Designing a minibinder against the actinorhodin polyketide synthase acyl carrier protein

The target was the actinorhodin polyketide synthase acyl carrier protein from Actinoplanes.

Target sequence: MTTFTMEDLGAVLKDAAGAPETGAWNDDVLDLPFYELGYDSLALLEVSARIGRQFKIAIPDDAVVEMKTPRIAVEYINARITGA

Starting binder, the first template: SESFLDEFVERVEEKMKKRIARVEDPEEAELKRKILERFPEALKERFKENADEFDEAQKEYPNSDDWQLIMNKFSPDLTELYVEIKKEEKEKQ

Structure prediction before any mutation:
């Protein structure tokens, strides 16, 4: 089983769209909406595409509406890794 | 108003350009440039019937530098247009 982490998400976000506006990327922001962290849906589409290639999973492009917070995104991606 | 919609579209275009510049794979970058060639006009067309909705969004977010909040408000529309254009451009390849 491959585990996708908050650190993995942060690295892809930073590479694709830049550092978060909050300044701290840790468990304290797990439940903040991505838009409060400075990320829009187009950034999340790019991040999802990169994660799909890196972890060899299928993430539908419209899944971005389901990934409203870092916690939801990490959970969604792990579910696709283990149950896809 | 059309002025607010035009400014919104310009901000979206700016963000897309910056993200394309970070893309290392030339084929991926080319696909995204083709999407960008079509996206601004597609977005304007999508929201012409919703111009009043944009005016109300500006009132809700009176600091015009809060374009991130405005993009979030219209996230379903942005996603739908992007995915549709991307699909069409990939089918040409």
């Amino acid at each position: 089983m491959t585990t996708f982490t908050m650190e993995d998400l942060g690295a892809v976000l930073k590479d694709a769209a830049g550092a978060p506006e909050t300044g701290a990327w840790n468990d304290d922001v797990l439940d903040l909406p991505f838009y409060e962290l400075g990320y829009d849906s187009l950034a999340l589409l790019e991040v999802s595409a990169r994660i799909g290639r890196q972890f060899k999973i299928a993430i539908p492009d419209d899944a971005v509406v389901e990934m409203k917070t870092p916690r939801i995104a990490v959970e969604y991606i792990n579910a696709r890794i283990t149950g896809a | 108003s059309e002025s607010f919609l035009d400014e919104f579209v310009e901000r979206v275009e700016e963000k897309m350009k910056k993200r394309i510049a970070r893309v290392e794979d030339p084929e991926e970058a080319e696909l995204k440039r083709k999407i960008l060639e079509r996206f601004p006009e597609a977005l304007k067309e999508r929201f012409k019937e919703n111009a009043d909705e944009f005016d109300e969004a500006q009132k809700e977010y009176p600091n015009s530098d809060d374009w991130q909040l405005i993009m979030n408000k219209f996230s379903p529309d942005l996603t739908e247009l992007y995915v549709e254009i991307k699909k069409e451009e990939k089918e040409k390849q």

All structures and binding effects described here were computed, and none were measured.

In the first round, E28→K was predicted to compromise affinity. E28, in binder helix 2, had formed a salt bridge with target R53 while lying near the like-charged E46. Lysine may have traded one repulsion for another, though the variant had no reliable pose in which to check this.

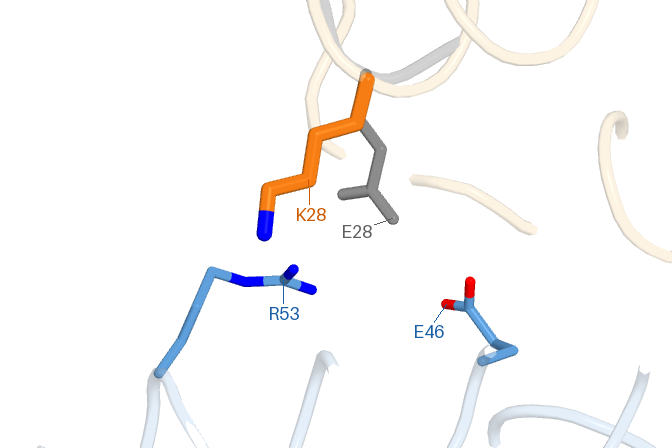
E28→K overlaid on the earlier pose near target E46 and R53, with the old side chain gray, the new one orange and target residues blue. In every panel, a dashed line is a polar contact in that particular model; the text follows the consensus of the predictions, so the two can differ.

Binding-wise, the F39→N variant was modelled as severely impaired. F39, also in helix 2, had rested against target L42. The new complex was uncertain, but a small polar amide is probably a poor replacement for an aromatic ring beside leucine.

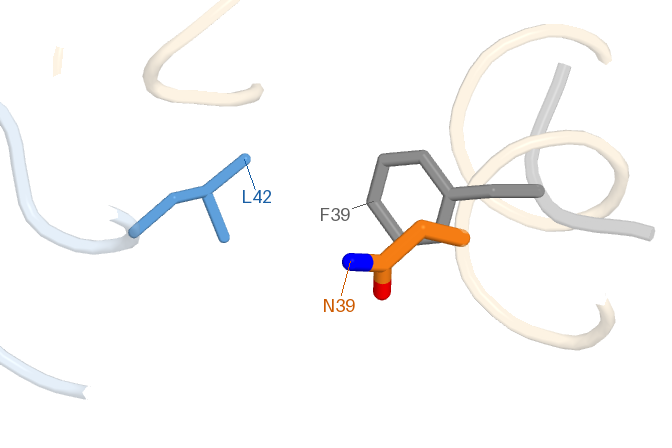
F39→N overlaid on the earlier pose, with target L42.

The binder bearing M71→A/K86→A was expected to stick far worse than the template. In helix 4, M71 had lain against target D40, and K86 had paired with target D61. Alanine offers neither the reach nor the charge, and with no dependable pose, this round could not tell the two losses apart.

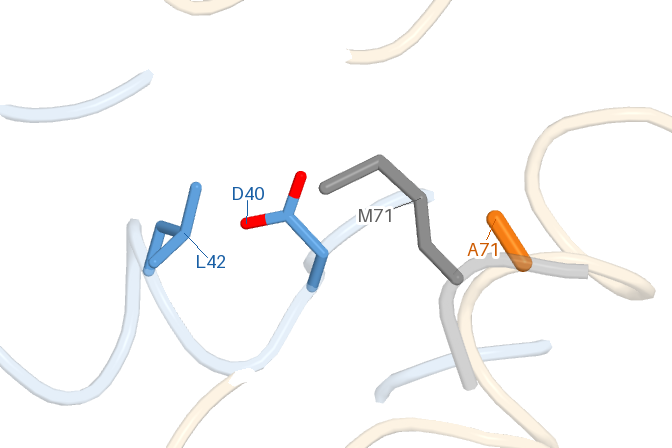
M71→A with target D40 and L42.

Applied to the template, N72→G/L78→V disfavored predicted binding. Both sites lay in helix 4, where N72 had packed against target Y35 and L78 had grazed target S41 and L42. The variant could not be placed with confidence. Both substitutions shorten the side chain and suit a helix less well, so either could have mattered.

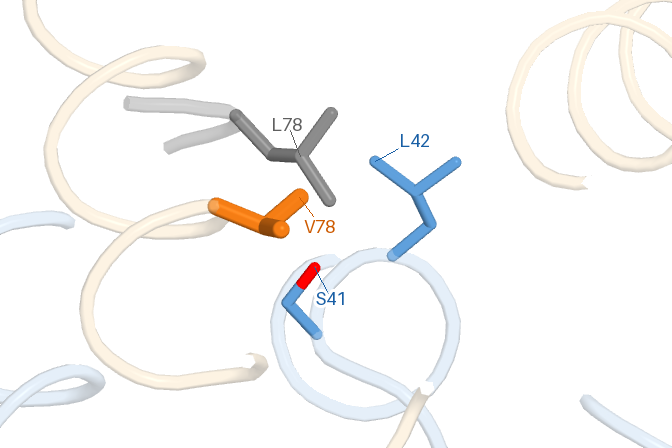
L78→V with target S41 and L42.

The Q58→M/M71→A pair lowered computed affinity and left the binding mode unclear. Q58, in helix 3, had made no lasting contact with the target. Trimming M71 away from target D40 was the more direct interface change, but an indirect effect of M58 remained possible.

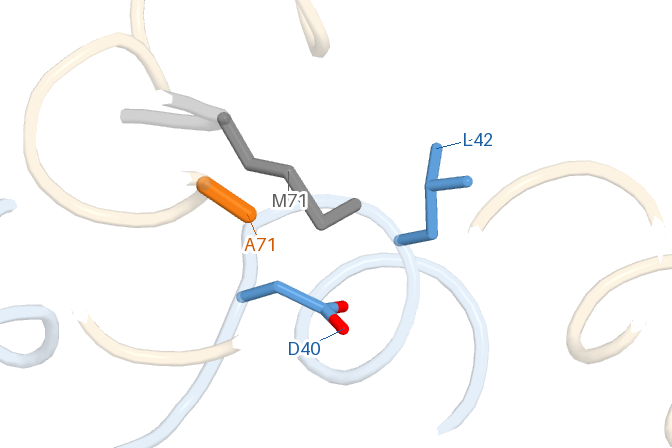
M71→A beside target D40 and L42.

In binding terms, R19→M/L78→M was predicted to be impaired. R19, in helix 1, had made a salt bridge with target D40 and leaned on A43, whereas L78 had only brushed the target. Methionine cannot pair with aspartate, a plausible cost, although no trustworthy pose emerged and neither substitution was tested alone.

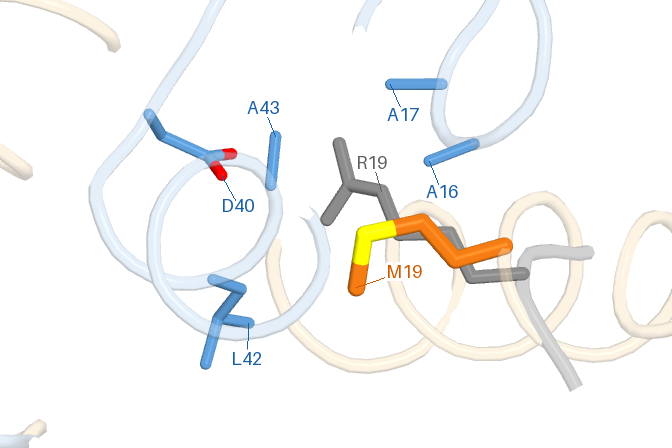
R19→M with target A16, A17, D40, L42 and A43.

With K32→N/S75→N, the binder was expected to hold the target far more weakly than the template did. K32, in helix 2, had been salt-bridged to target E46, and S75, in helix 4, had just reached target S41. The substitutions removed a complementary charge and added bulk near the target, leaving no credible pose.

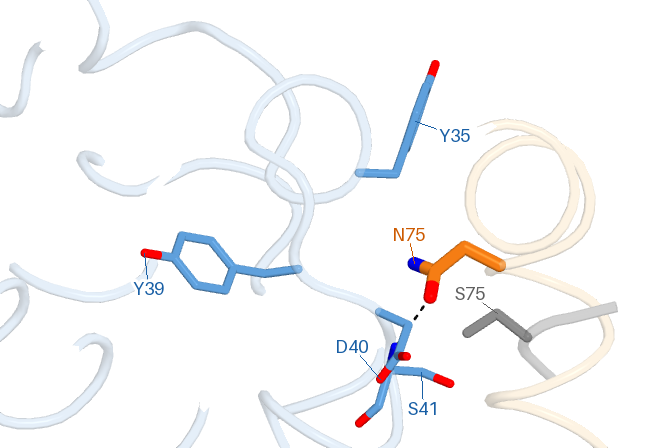
S75→N with target Y35, Y39, D40 and S41.

On its own, S75→N disfavored modelled binding. The pose was again unresolved, but asparagine may have been too large for the space beside target S41. The drop was smaller than in the previous round, suggesting that losing K32 had added a cost of its own.

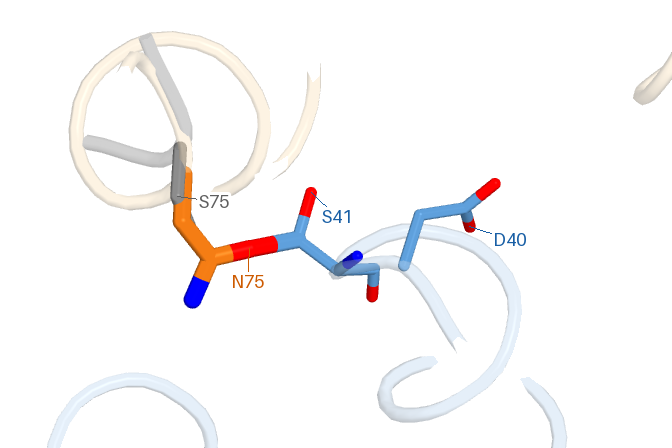
S75→N with target D40 and S41.

K86→A alone sharply compromised predicted affinity. Alanine could not keep the salt bridge to target D61, and no convincing complex was found. That charge pair appeared important to the starting design, and its loss could explain the large drop with M71→A/K86→A.

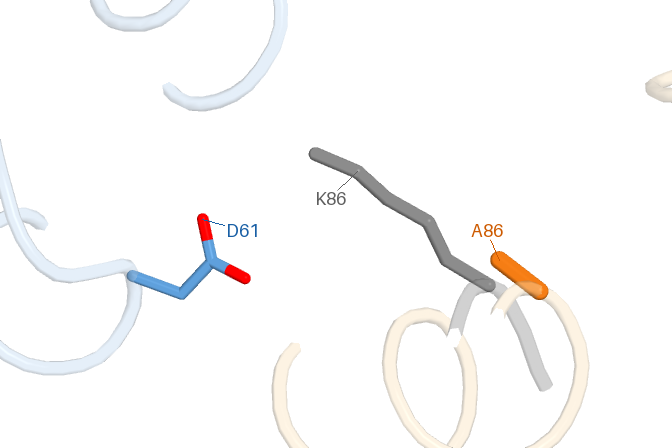
K86→A with target D61.

For binding, the Q68→M/P76→A variant was computed to be greatly improved. In helix 4, Q68 had packed on target Y35 and G38 and hydrogen-bonded to the G38 backbone. M68 gave up that bond but spread across Y35, G38, Y39 and D40. A76 lightly touched target V65, where proline had made no steady contact. In helix 1, binder K15 now bonded to the G38 backbone and lay against D40, while R19 reached target A17. Broader packing by methionine and a more regular helix without proline could both have helped. This variant became the template.

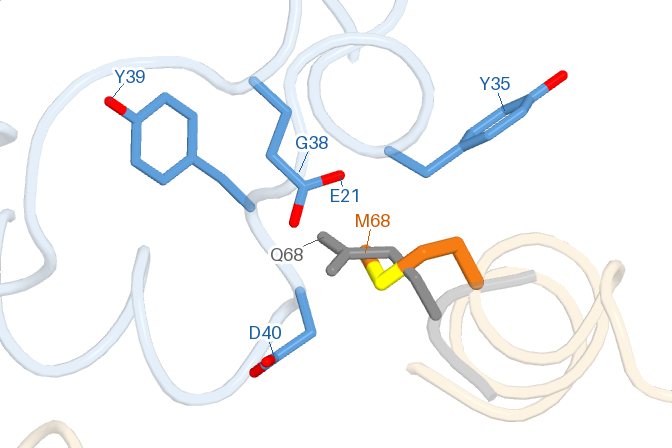
Q68→M with target E21, Y35, G38, Y39 and D40.

The binder carrying V83→R was predicted to stick less well than this template. V83, in helix 4, had packed against target L45 and D61. Arginine kept only the D61 contact and formed no salt bridge with it. Binder T79 gained packing on target S41, but K15 lost its bond to G38. A compact nonpolar side chain seemed the better fit here.

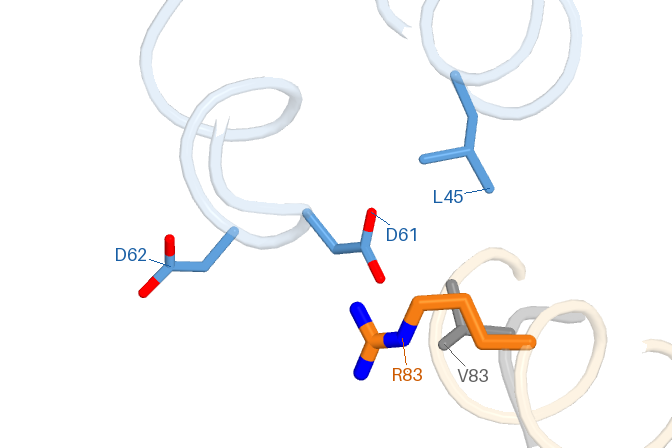
V83→R with target L45, D61 and D62.

Introducing T79→V favored computed binding. T79, in helix 4, had hydrogen-bonded to target S41 and packed on L45. Valine, similar in shape but with a methyl in place of the hydroxyl, nestled against S41, L45, D61, V64 and V65, and binder A76 settled onto V65. This largely hydrophobic patch apparently rewarded packing more than the hydrogen bond. V79 was carried into the template.

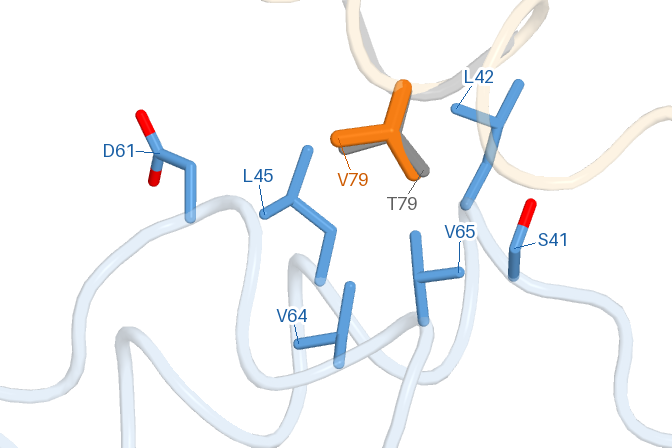
T79→V with target S41, L42, L45, D61, V64 and V65.

The K15→H/R22→T substitutions in helix 1 reduced expected affinity. K15 had packed against target D40 and formed a salt bridge with it, whereas histidine scarcely reached it. R22 had bonded to the backbone of target K14 and rested on A17, whereas threonine only skimmed A16. Binder K32 also ended up near the like-charged target R50. The shorter side chains probably lacked the necessary reach and charge, though their separate effects were unknown.

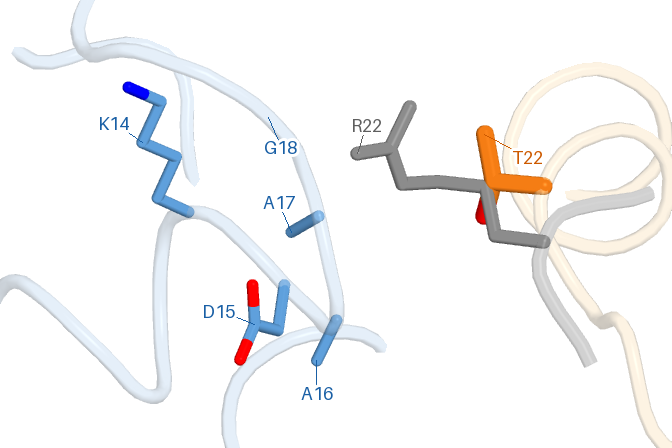
R22→T with target K14, D15, A16, A17 and G18.

Predicted binding of the Q58→V/S75→G variant was essentially unchanged. Position 58 stayed clear of the target, and glycine grazed target S41 and V65 much as serine had. Binder K15 lost its salt bridge to D40 and V79 its contact with V65, at no evident net cost. The template was kept.

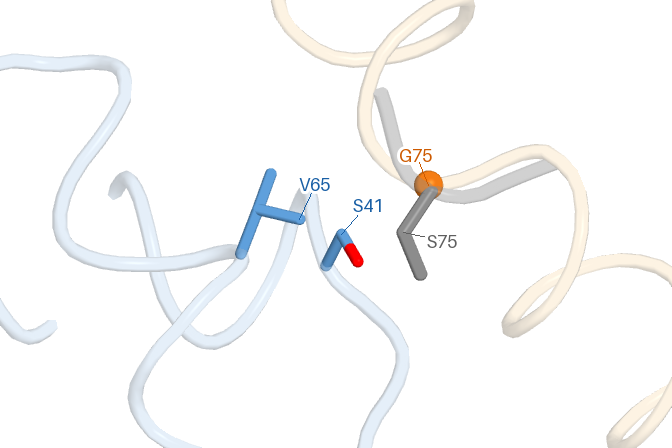
S75→G with target S41 and V65.

The binder with R19→I/E28→Y was modelled as sticking worse than the template. Isoleucine retained R19's packing on target L42 and A43 and added E46, but lost A17 and the D40 salt bridge. Tyrosine replaced E28's like-charge approach to E46 with a hydrogen bond and packing. Elsewhere, binder R22 gained a backbone hydrogen bond with target R50 and K86 paired with D61, while K15 stopped packing on D40 and both F39 and L78 left L42. The losses around D40 and L42 may have outweighed the gains.

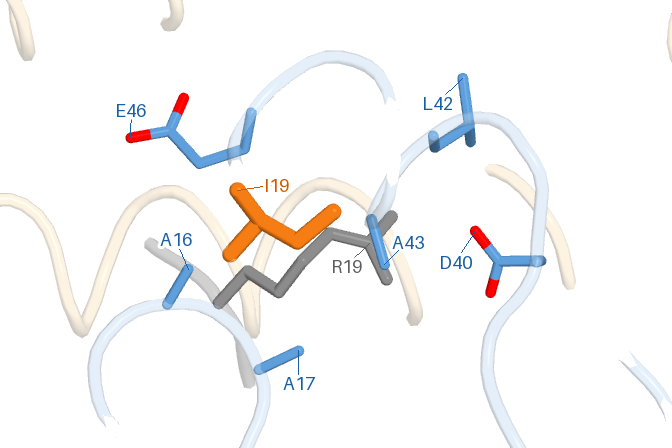
R19→I with target A16, A17, D40, L42, A43 and E46.

Added to the template, M71→A/E91→A favored predicted binding. A71 barely reached target D40, on which methionine had packed, and position 91 had no steady target contact before or after. Binder K15 left D40 for a salt bridge with target E21, and M68 lost contact with Y39. These contacts did not clearly explain the gain. M71→A had appeared in weaker variants earlier, so its partner substitution or the altered template may have made the difference. Both alanines were carried forward.

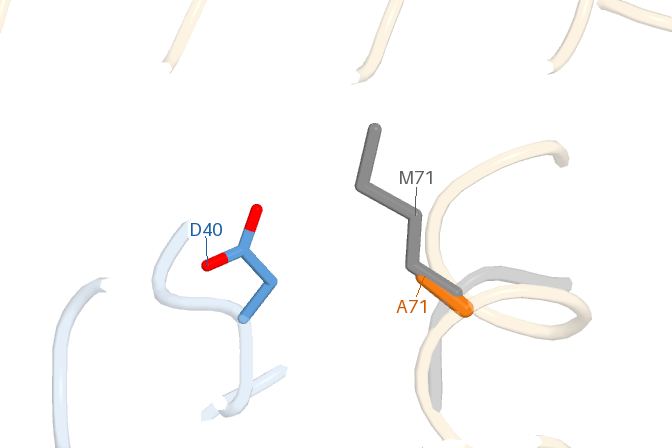
M71→A with target D40.

The A29→K/S75→G pair left computed affinity about the same. Position 29, in helix 2, made no steady target contact with either side chain. Glycine preserved the backbone hydrogen bond between position 75 and target S41 but lost serine's packing on V65, suggesting that the serine side chain contributed little. The pair was not adopted.

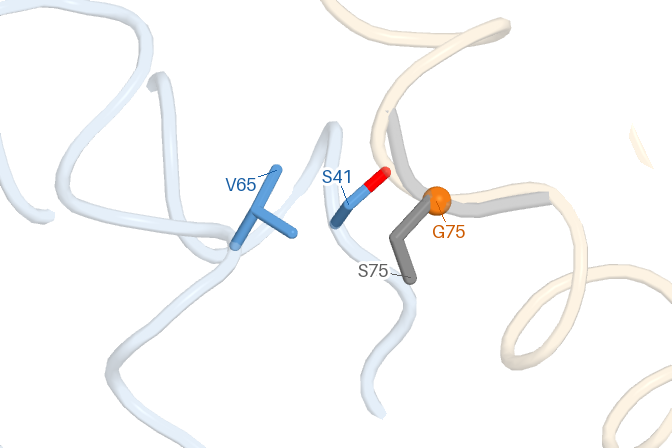
S75→G beside target S41 and V65.

The best design overall combined Q68→M/M71→A/P76→A/T79→V/E91→A. It was predicted to bind far better than the starting binder, with a confidently modelled interface.

Final binder: SESFLDEFVERVEEKMKKRIARVEDPEEAELKRKILERFPEALKERFKENADEFDEAQKEYPNSDDWMLIANKFSADLVELYVEIKKEEKAKQ

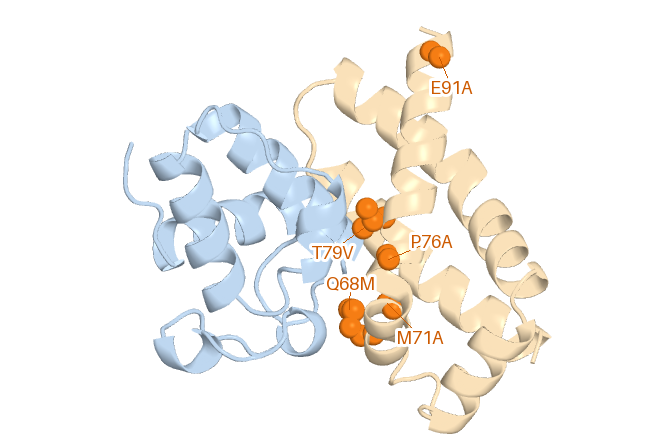
The final complex, with the target pale blue, the binder pale orange and side chains that differ from the start shown as orange spheres.

The predictions favored a hydrophobic center on the binder: M16, F39, L78 and Y82 against target L42, and V79 and Y82 against L45. Compact nonpolar side chains suited positions 79 and 83 beside target D61. Binder M68, L69 and N72 covered target Y35, with methionine at 68 and alanine at 76 favored as a pair. Position 75, close to target S41, appeared to need a small residue, either serine or glycine.

Around that center, the predictions favored long, positively charged binder side chains: K15 for target E21 and the G38 backbone, R19 for D40, R22 for the K14 backbone and K32 for E46. K86 mattered in the starting design, although its bridge to D61 was absent from the final model. The single substitutions to avoid, on the templates tested, were lysine at 28, asparagine at 39 or 75, arginine at 83 and alanine at 86.